A proline in a surface loop lies at the heart of this site on the target, a DUF7479 domain-containing protein from a Nitrososphaerales archaeon. A 64-residue minibinder meets it and its neighbours through its second and third helices.

Target sequence: MVMIEVIVPKDIEGALAQKGISTDMCKRAIFEAEDKNRKFFNKATGENMVKKITDNLTVYVIYAPVAPEKPSVLSVKKVYSHKMRMKNLVYTMPEEVKDWWCVKDNCPTVRGQWDLEYMNVTRMAPTLTCPQCQESYVEEDIAGKPVAVAEMLFEKKRA

Starting binder: SEAEIEALKRELERAAARGQYREFQAIARRIYRLARDDEELRMRAYRFTYELQKRYRDKLRASQ

Folding the sequences together gives this model.
């Protein structure tokens, strides 16, 4: 068994605490991703990304080796999340995203369009999607802007 | 093979027209697996699937 070490830098640890996201959950997500190869890999940056669904969040952990010569020492690079739940894949777009690969299926991803739901309201959002297993990830800029704005509006109107 | 992919494309279209979302996904995965090593076949499969998803959007979404 290959020994994996996961490092969470102090600045990221602090950001996670402010968001109520467990450092242990992030580490476990990485261990599971490495064990089962259930992750996406960016060939341009060398970064890995794994998705973990909790009771109220979908959390994405971006991580990479600390150095090329230490491939089993992994550092968390970024963590982001969204509240909307992924409901249905509506489209699988016909063009490959050559930089992002599904490691499990060893293939490039494509763009997907998914129905996301929050507080009984549905909104379609683009994803990175594996064409073989249909695993799908919402990228950070989509989660942080159009999805987050929609989440705040729905929370405000329901309050 | 191309012949097997063409047969599966016919089944894919029938599943979409009947609104059978899970069957549609399963058939699409089989096509992609058969075409995975041939870039031209893979891209044609992606376009064919996309056009079916557009054409039968309402039926496929209603079955989910």
């Amino acid at each position: 068994m290959v020994m994996i070490e996961v490092i969470v830098p102090k600045d990221i640890e602090g950001a996670l605490a402010q968001k109520g996201i467990s450092t242990d959950m992030c580490k476990r997500a990485i261990f599971e991703a490495e064990d089962k190869n259930r992750k996406f890999f960016n060939k341009a940056t060398g970064e890995n990304m794994v998705k973990k669904i909790t009771d109220n969040l979908t959390v994405y952990v971006i991580y990479a080796p600390v150095a090329p010569e230490k491939p089993s020492v992994l550092s968390v690079k970024k963590v982001y999340s969204h509240k909307m739940r992924m409901k249905n894949l509506v489209y699988t777009m016909p063009e490959e995203v050559k930089d992002w690969w599904c490691v499990k299926d060893n293939c490039p991803t494509v763009r997907g369009q998914w129905d996301l739901e929050y507080m009984n309201v549905t909104r379609m959002a683009p994803t990175l999607t594996c064409p073989q297993c249909q695993e799908s990830y919402v990228e950070e800029d989509i989660a942080g802007k159009p999805v987050a704005v929609a989440e705040m509006l729905f929370e405000k109107k329901r309050a | 093979s191309e012949a097997e992919i063409e047969a599966l494309k016919r089944e894919l279209e029938r599943a979409a027209a009947r609104g059978q979302y899970r069957e549609f996904q399963a058939i699409a995965r089989r096509i992609y697996r058969l075409a995975r090593d041939d870039e031209e076949l893979r891209m044609r499969a992606y376009r064919f699937t996309y056009e079916l998803q557009k054409r039968y959007r309402d039926k496929l979404r209603a079955s989910q």

All structures and effects on binding described here come from computational prediction, not from experiment. Each variant is built on the running best, and its mutation carries forward only if it improves on that design.

## R47→Q

Binder R47, in helix 3, rests against that proline, target P94. What does R47→Q do to binding?

It greatly weakens predicted binding, and no reliable pose emerges. Glutamine may be too short to cover the proline, or the lost charge may matter near this acidic loop.

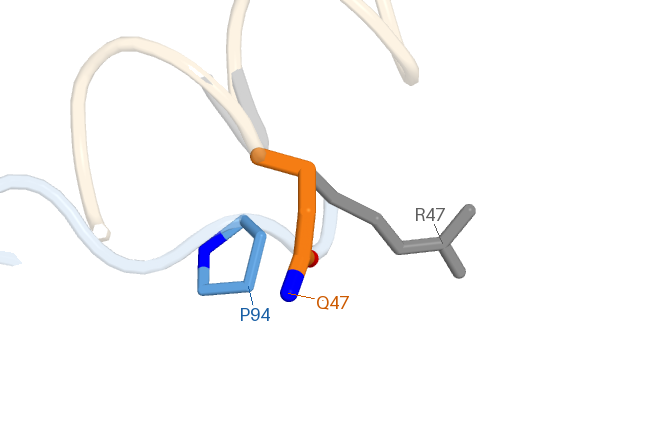
R47→Q overlaid on the earlier pose near target P94, with the old side chain gray, the new one orange and target residues blue. Throughout, dashed lines are the polar contacts of just the one model drawn; a bond that most other predictions lack is treated as absent in the text.

## Y50→W

Binder Y50, in helix 3, lies against target Y91, M93 and P94. Is binding preserved, improved or reduced following Y50→W?

Reduced, in the prediction. The binder cannot be placed with confidence, perhaps because the larger ring fits this patch poorly.

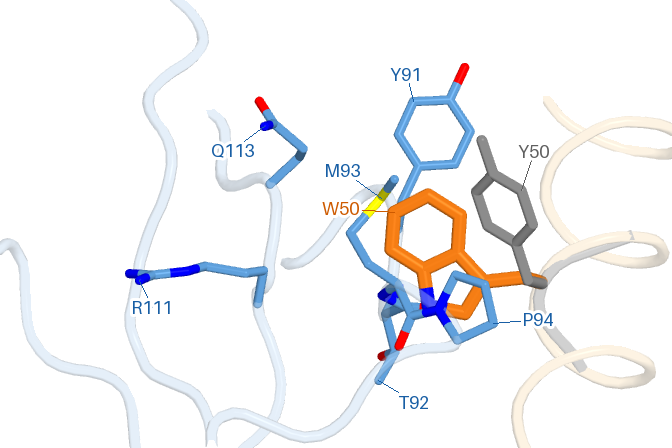
Y50→W overlaid on the earlier pose, near target Y91, M93 and P94.

## E40→A

Binder E40, in helix 3, has no steady contact with the target. Is the E40→A variant a poorer binder than the running best?

No, it is predicted to be much better, and it becomes the running best. A40 makes no steady contact either, but binder M43 now reaches target P94. Alanine may stabilize the helix, and removing a negative charge may ease the approach to the acidic loop.

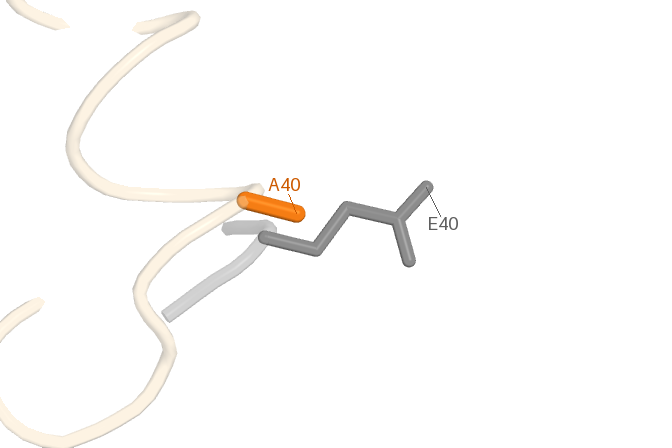
E40→A, with no target residue close enough to draw.

## R57→E

Binder R57, in helix 3, touches target V90 and hydrogen-bonds to Y91. What happens to affinity when R57→E is introduced?

Predicted affinity falls sharply, leaving no dependable pose. The shorter, oppositely charged glutamate probably cannot replace arginine beside this target strand.

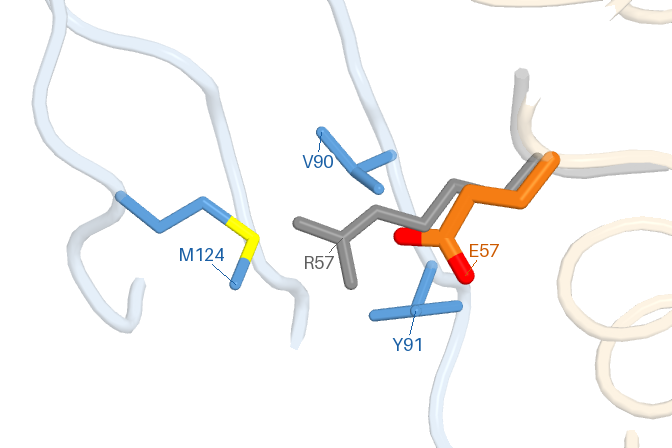
R57→E overlaid on the earlier pose, near target V90, Y91 and M124.

## T49→V

Binder T49, in helix 3, makes no lasting target contact. What does T49→V do to binding?

It strengthens modelled binding and joins E40→A in the running best. Valine gains no contact, and binder Q25 loses its hydrogen bond to target Q134, so the contacts do not explain the improvement. Better packing within the binder is one possibility.

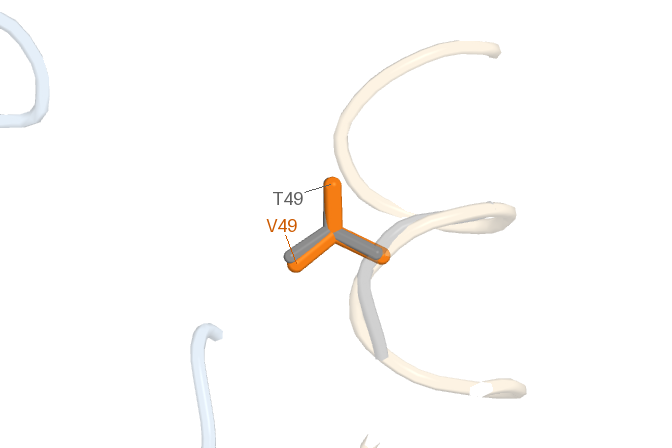
T49→V, with no target residue within drawing range.

## R57→E alongside V49

In the updated design, binder R57 still hydrogen-bonds to target Y91. Does R57→E preserve, improve or reduce binding here?

Predicted binding is greatly reduced. E57 touches target V90, but the pose shifts, separating binder E39 from its salt-bridge partner, target K98, and binder M43 from target P94. Arginine seems to help align the whole helix.

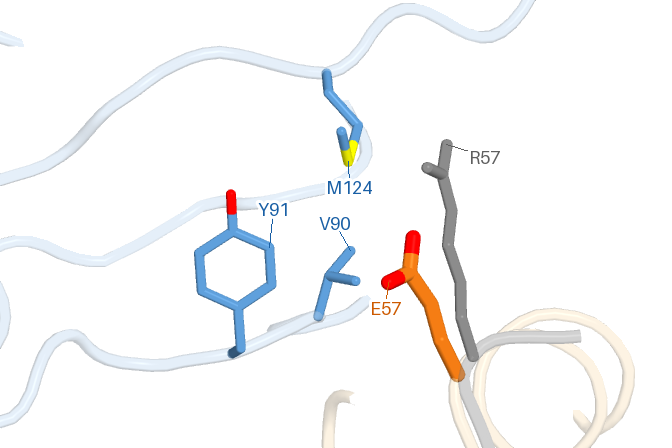
R57→E beside target V90, Y91 and M124.

## E13→K

Binder E13 sits in helix 1, away from the interface. Does E13→K make a poorer binder than the running best?

No, it is computed to be about equivalent and is not kept. K13 also stays clear of the target, which probably explains the tolerance. Elsewhere, binder Q25 regains its bond to target Q134 and binder R61 touches target V90, without evident benefit.

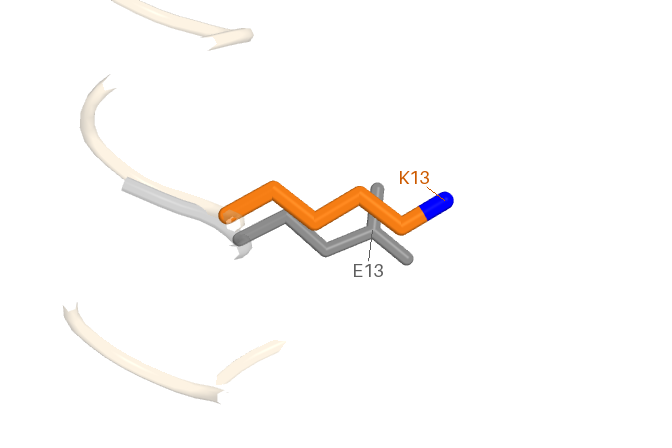
E13→K, with no target residue near enough to show.

## R57→F

Binder R57 offers target Y91 a hydrogen bond from a long, flexible side chain. What happens to affinity with R57→F?

Computed affinity drops steeply. The ring meets target V90, but the pose moves, binder K54 leaves target Y91, and the backbone of binder Y32 loses its bond to target Q132. As with glutamate, touching V90 appears a poor substitute for arginine's polar reach.

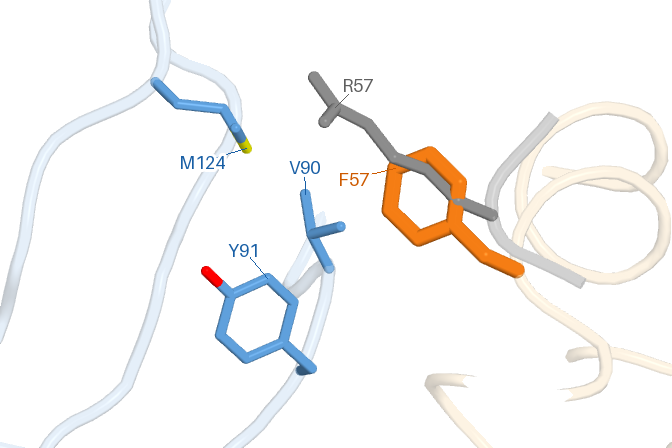
R57→F beside target V90, Y91 and M124.

## Y46→L

Binder Y46, in helix 3, nestles among target P94, E96, V110 and P131 and hydrogen-bonds to E96. What does Y46→L do to binding?

It severely weakens predicted binding. Leucine keeps only P94 and V110, and neighbouring contacts rearrange. Spanning this pocket likely takes both tyrosine's ring and its hydroxyl.

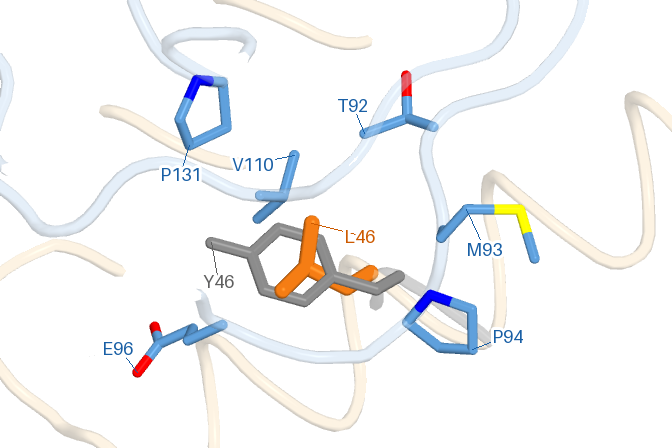
Y46→L among target P94, E96, V110 and P131.

## M43→L

Binder M43, in helix 3, lies across target P94 and E96. Is binding preserved, improved or reduced after M43→L?

Reduced, according to the model. Leucine retains E96 but loses P94, suggesting that methionine's longer, unbranched chain is better able to reach both.

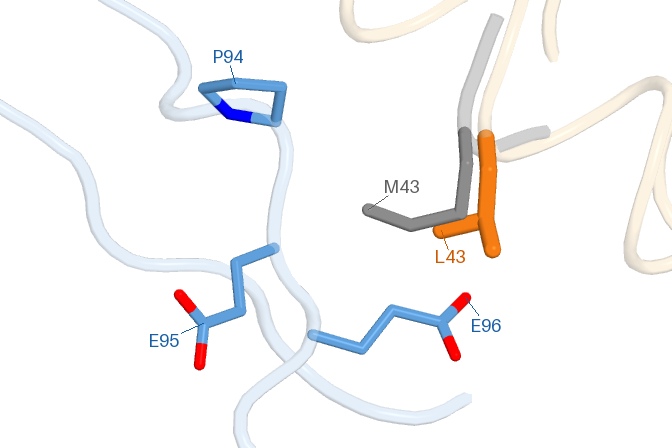
M43→L beside target P94, E95 and E96.

## R42→K

Binder R42, in helix 3, forms a salt bridge with target E96. Is the R42→K variant a poorer binder than the running best?

Yes, it is predicted to be poorer. Lysine keeps the bridge, but despite some gains elsewhere, binder Y32, R36 and E39 lose polar links to target Q132, D105 and K98, respectively. Arginine's geometry may therefore matter as well as its charge.

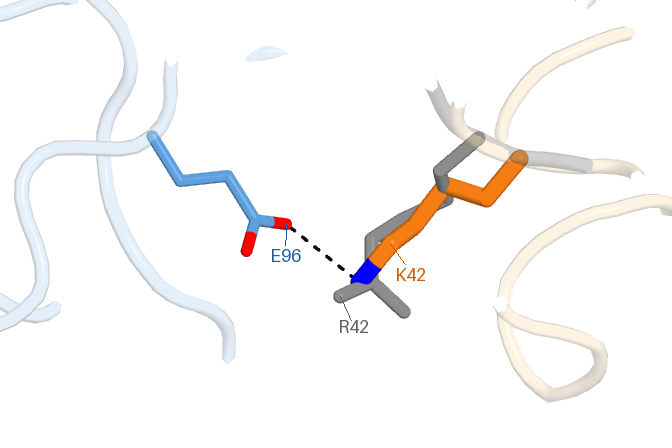
R42→K beside target E96.

## K54→Y

Binder K54, in helix 3, leans on target Y91. What happens to affinity when K54→Y is introduced?

Modelled affinity falls a long way, and the binder's placement becomes uncertain. A rigid ring may crowd Y91 where a slender lysine can bend alongside it.

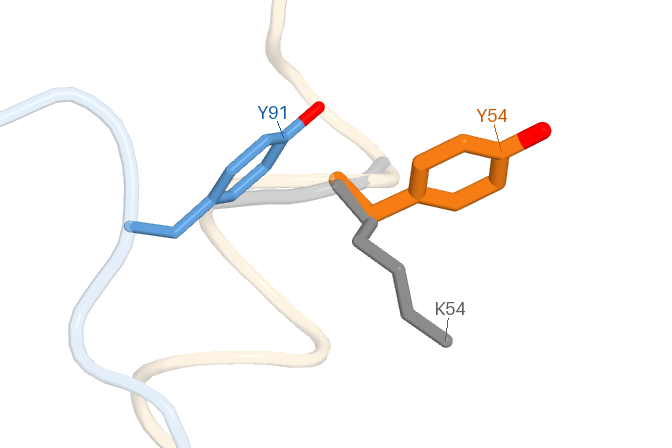
K54→Y overlaid on the earlier pose, near target Y91.

## K54→W

The running best still has binder K54 against target Y91. What does K54→W do to binding?

It greatly weakens predicted binding, again without a trustworthy pose. Both aromatics add bulk and remove a positive charge, and either change could be responsible.

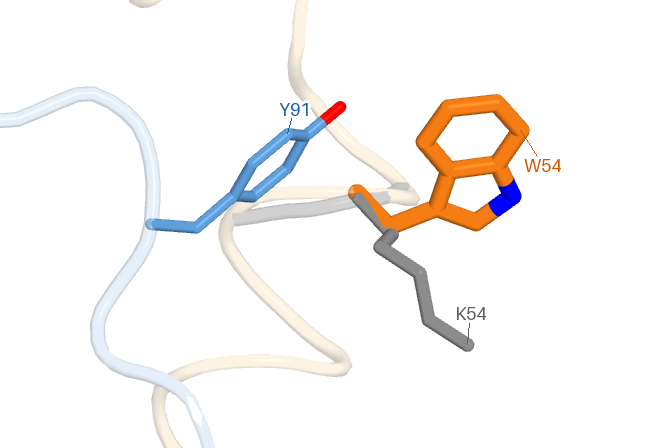
K54→W overlaid on the earlier pose, near target Y91.

## Q64→V

Q64, at the tip of the binder's tail, touches and hydrogen-bonds to target N88. Is binding preserved, improved or reduced following Q64→V?

Improved, in the prediction, so the mutation enters the running best. Valine gives up the hydrogen bond but sits against both target K87 and N88. Nonpolar packing may be worth more here than an exposed bond that competes with water.

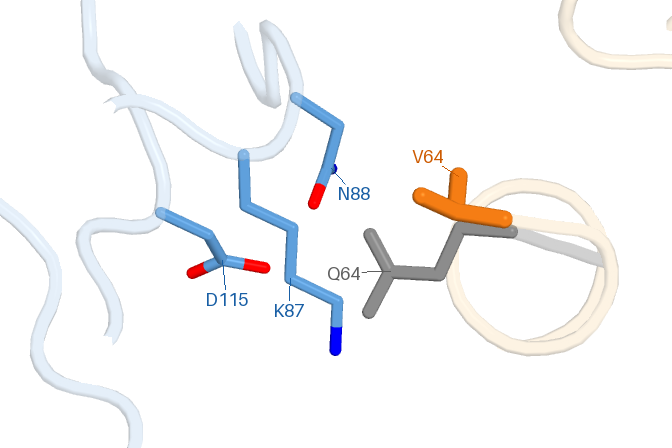
Q64→V near target K87, N88 and D115.

## R29→Q

Binder R29, in helix 2, contacts target Q132 and Q134, hydrogen-bonding to the latter. Is the R29→Q variant a poorer binder?

No, it is expected to bind about equally, and R29 stays. Glutamine bonds to the backbone of target Q132 and touches Q134, which regains its bond with binder Q25. One polar network apparently substitutes for another.

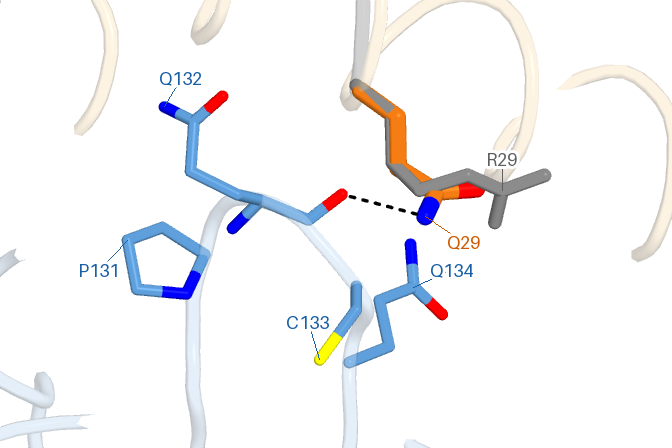
R29→Q beside target P131, Q132, C133 and Q134.

## R36→L

Binder R36, in helix 2, hydrogen-bonds to the backbone of target D105 and N106. What happens to affinity with R36→L?

Predicted affinity falls. Leucine only grazes target C107 and Q132, and its inability to supply those hydrogen bonds is the likely cost.

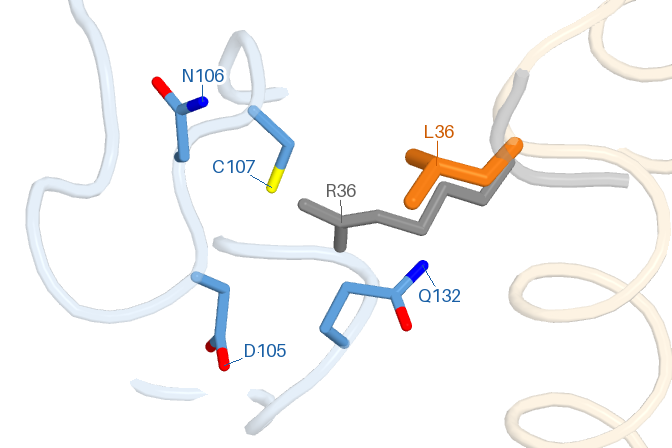
R36→L near target D105, N106, C107 and Q132.

## R42→L

Binder R42 pairs its charge with target E96. What does R42→L do to binding?

It weakens computed binding drastically, with no clear pose. Leucine cannot form a salt bridge, which plausibly explains why it costs more than lysine does.

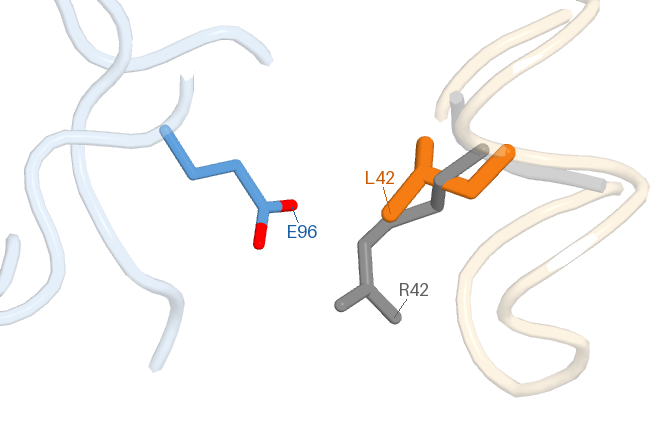
R42→L overlaid on the earlier pose, near target E96.

## What does this target want from a binder?

The best design overall carries E40→A, T49→V and Q64→V. It has a confidently modelled interface and is predicted to bind far better than the start.

Final sequence: SEAEIEALKRELERAAARGQYREFQAIARRIYRLARDDEALRMRAYRFVYELQKRYRDKLRASV

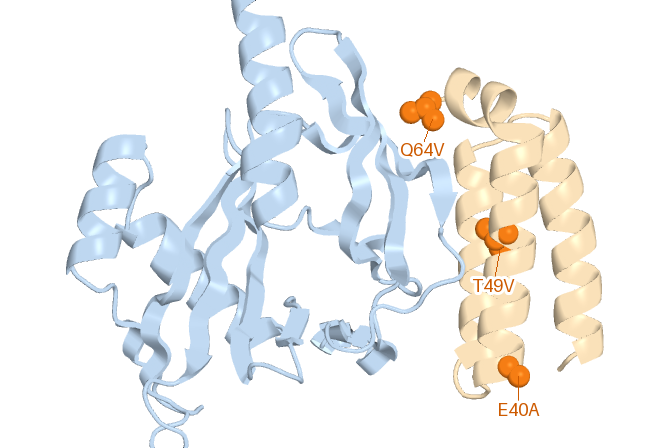
The final complex, with the target pale blue, the binder pale orange and side chains that differ from the start as orange spheres.

The predictions favor a helix that covers target P94 and its neighbours with tyrosines at binder positions 46 and 50 and a flexible methionine at 43. Around this core, they prefer arginine at 42 for target E96, arginine at 36 for the target backbone at D105 and N106, and lysine at 54 beside target Y91. Binder R47 and R57 also look worth keeping, although neither shows a steady contact in the final model. Position 29 accepts either arginine or glutamine.

The predicted gains come from small nonpolar residues outside the core: alanine at 40 and valine at 49, which seem to act indirectly, and valine at 64 against target K87 and N88. The predictions disfavor bigger rings at 50, aromatics at 54 or 57, glutamate at 57, glutamine at 47, and leucine in place of the longer side chains at 36, 42, 43 and 46.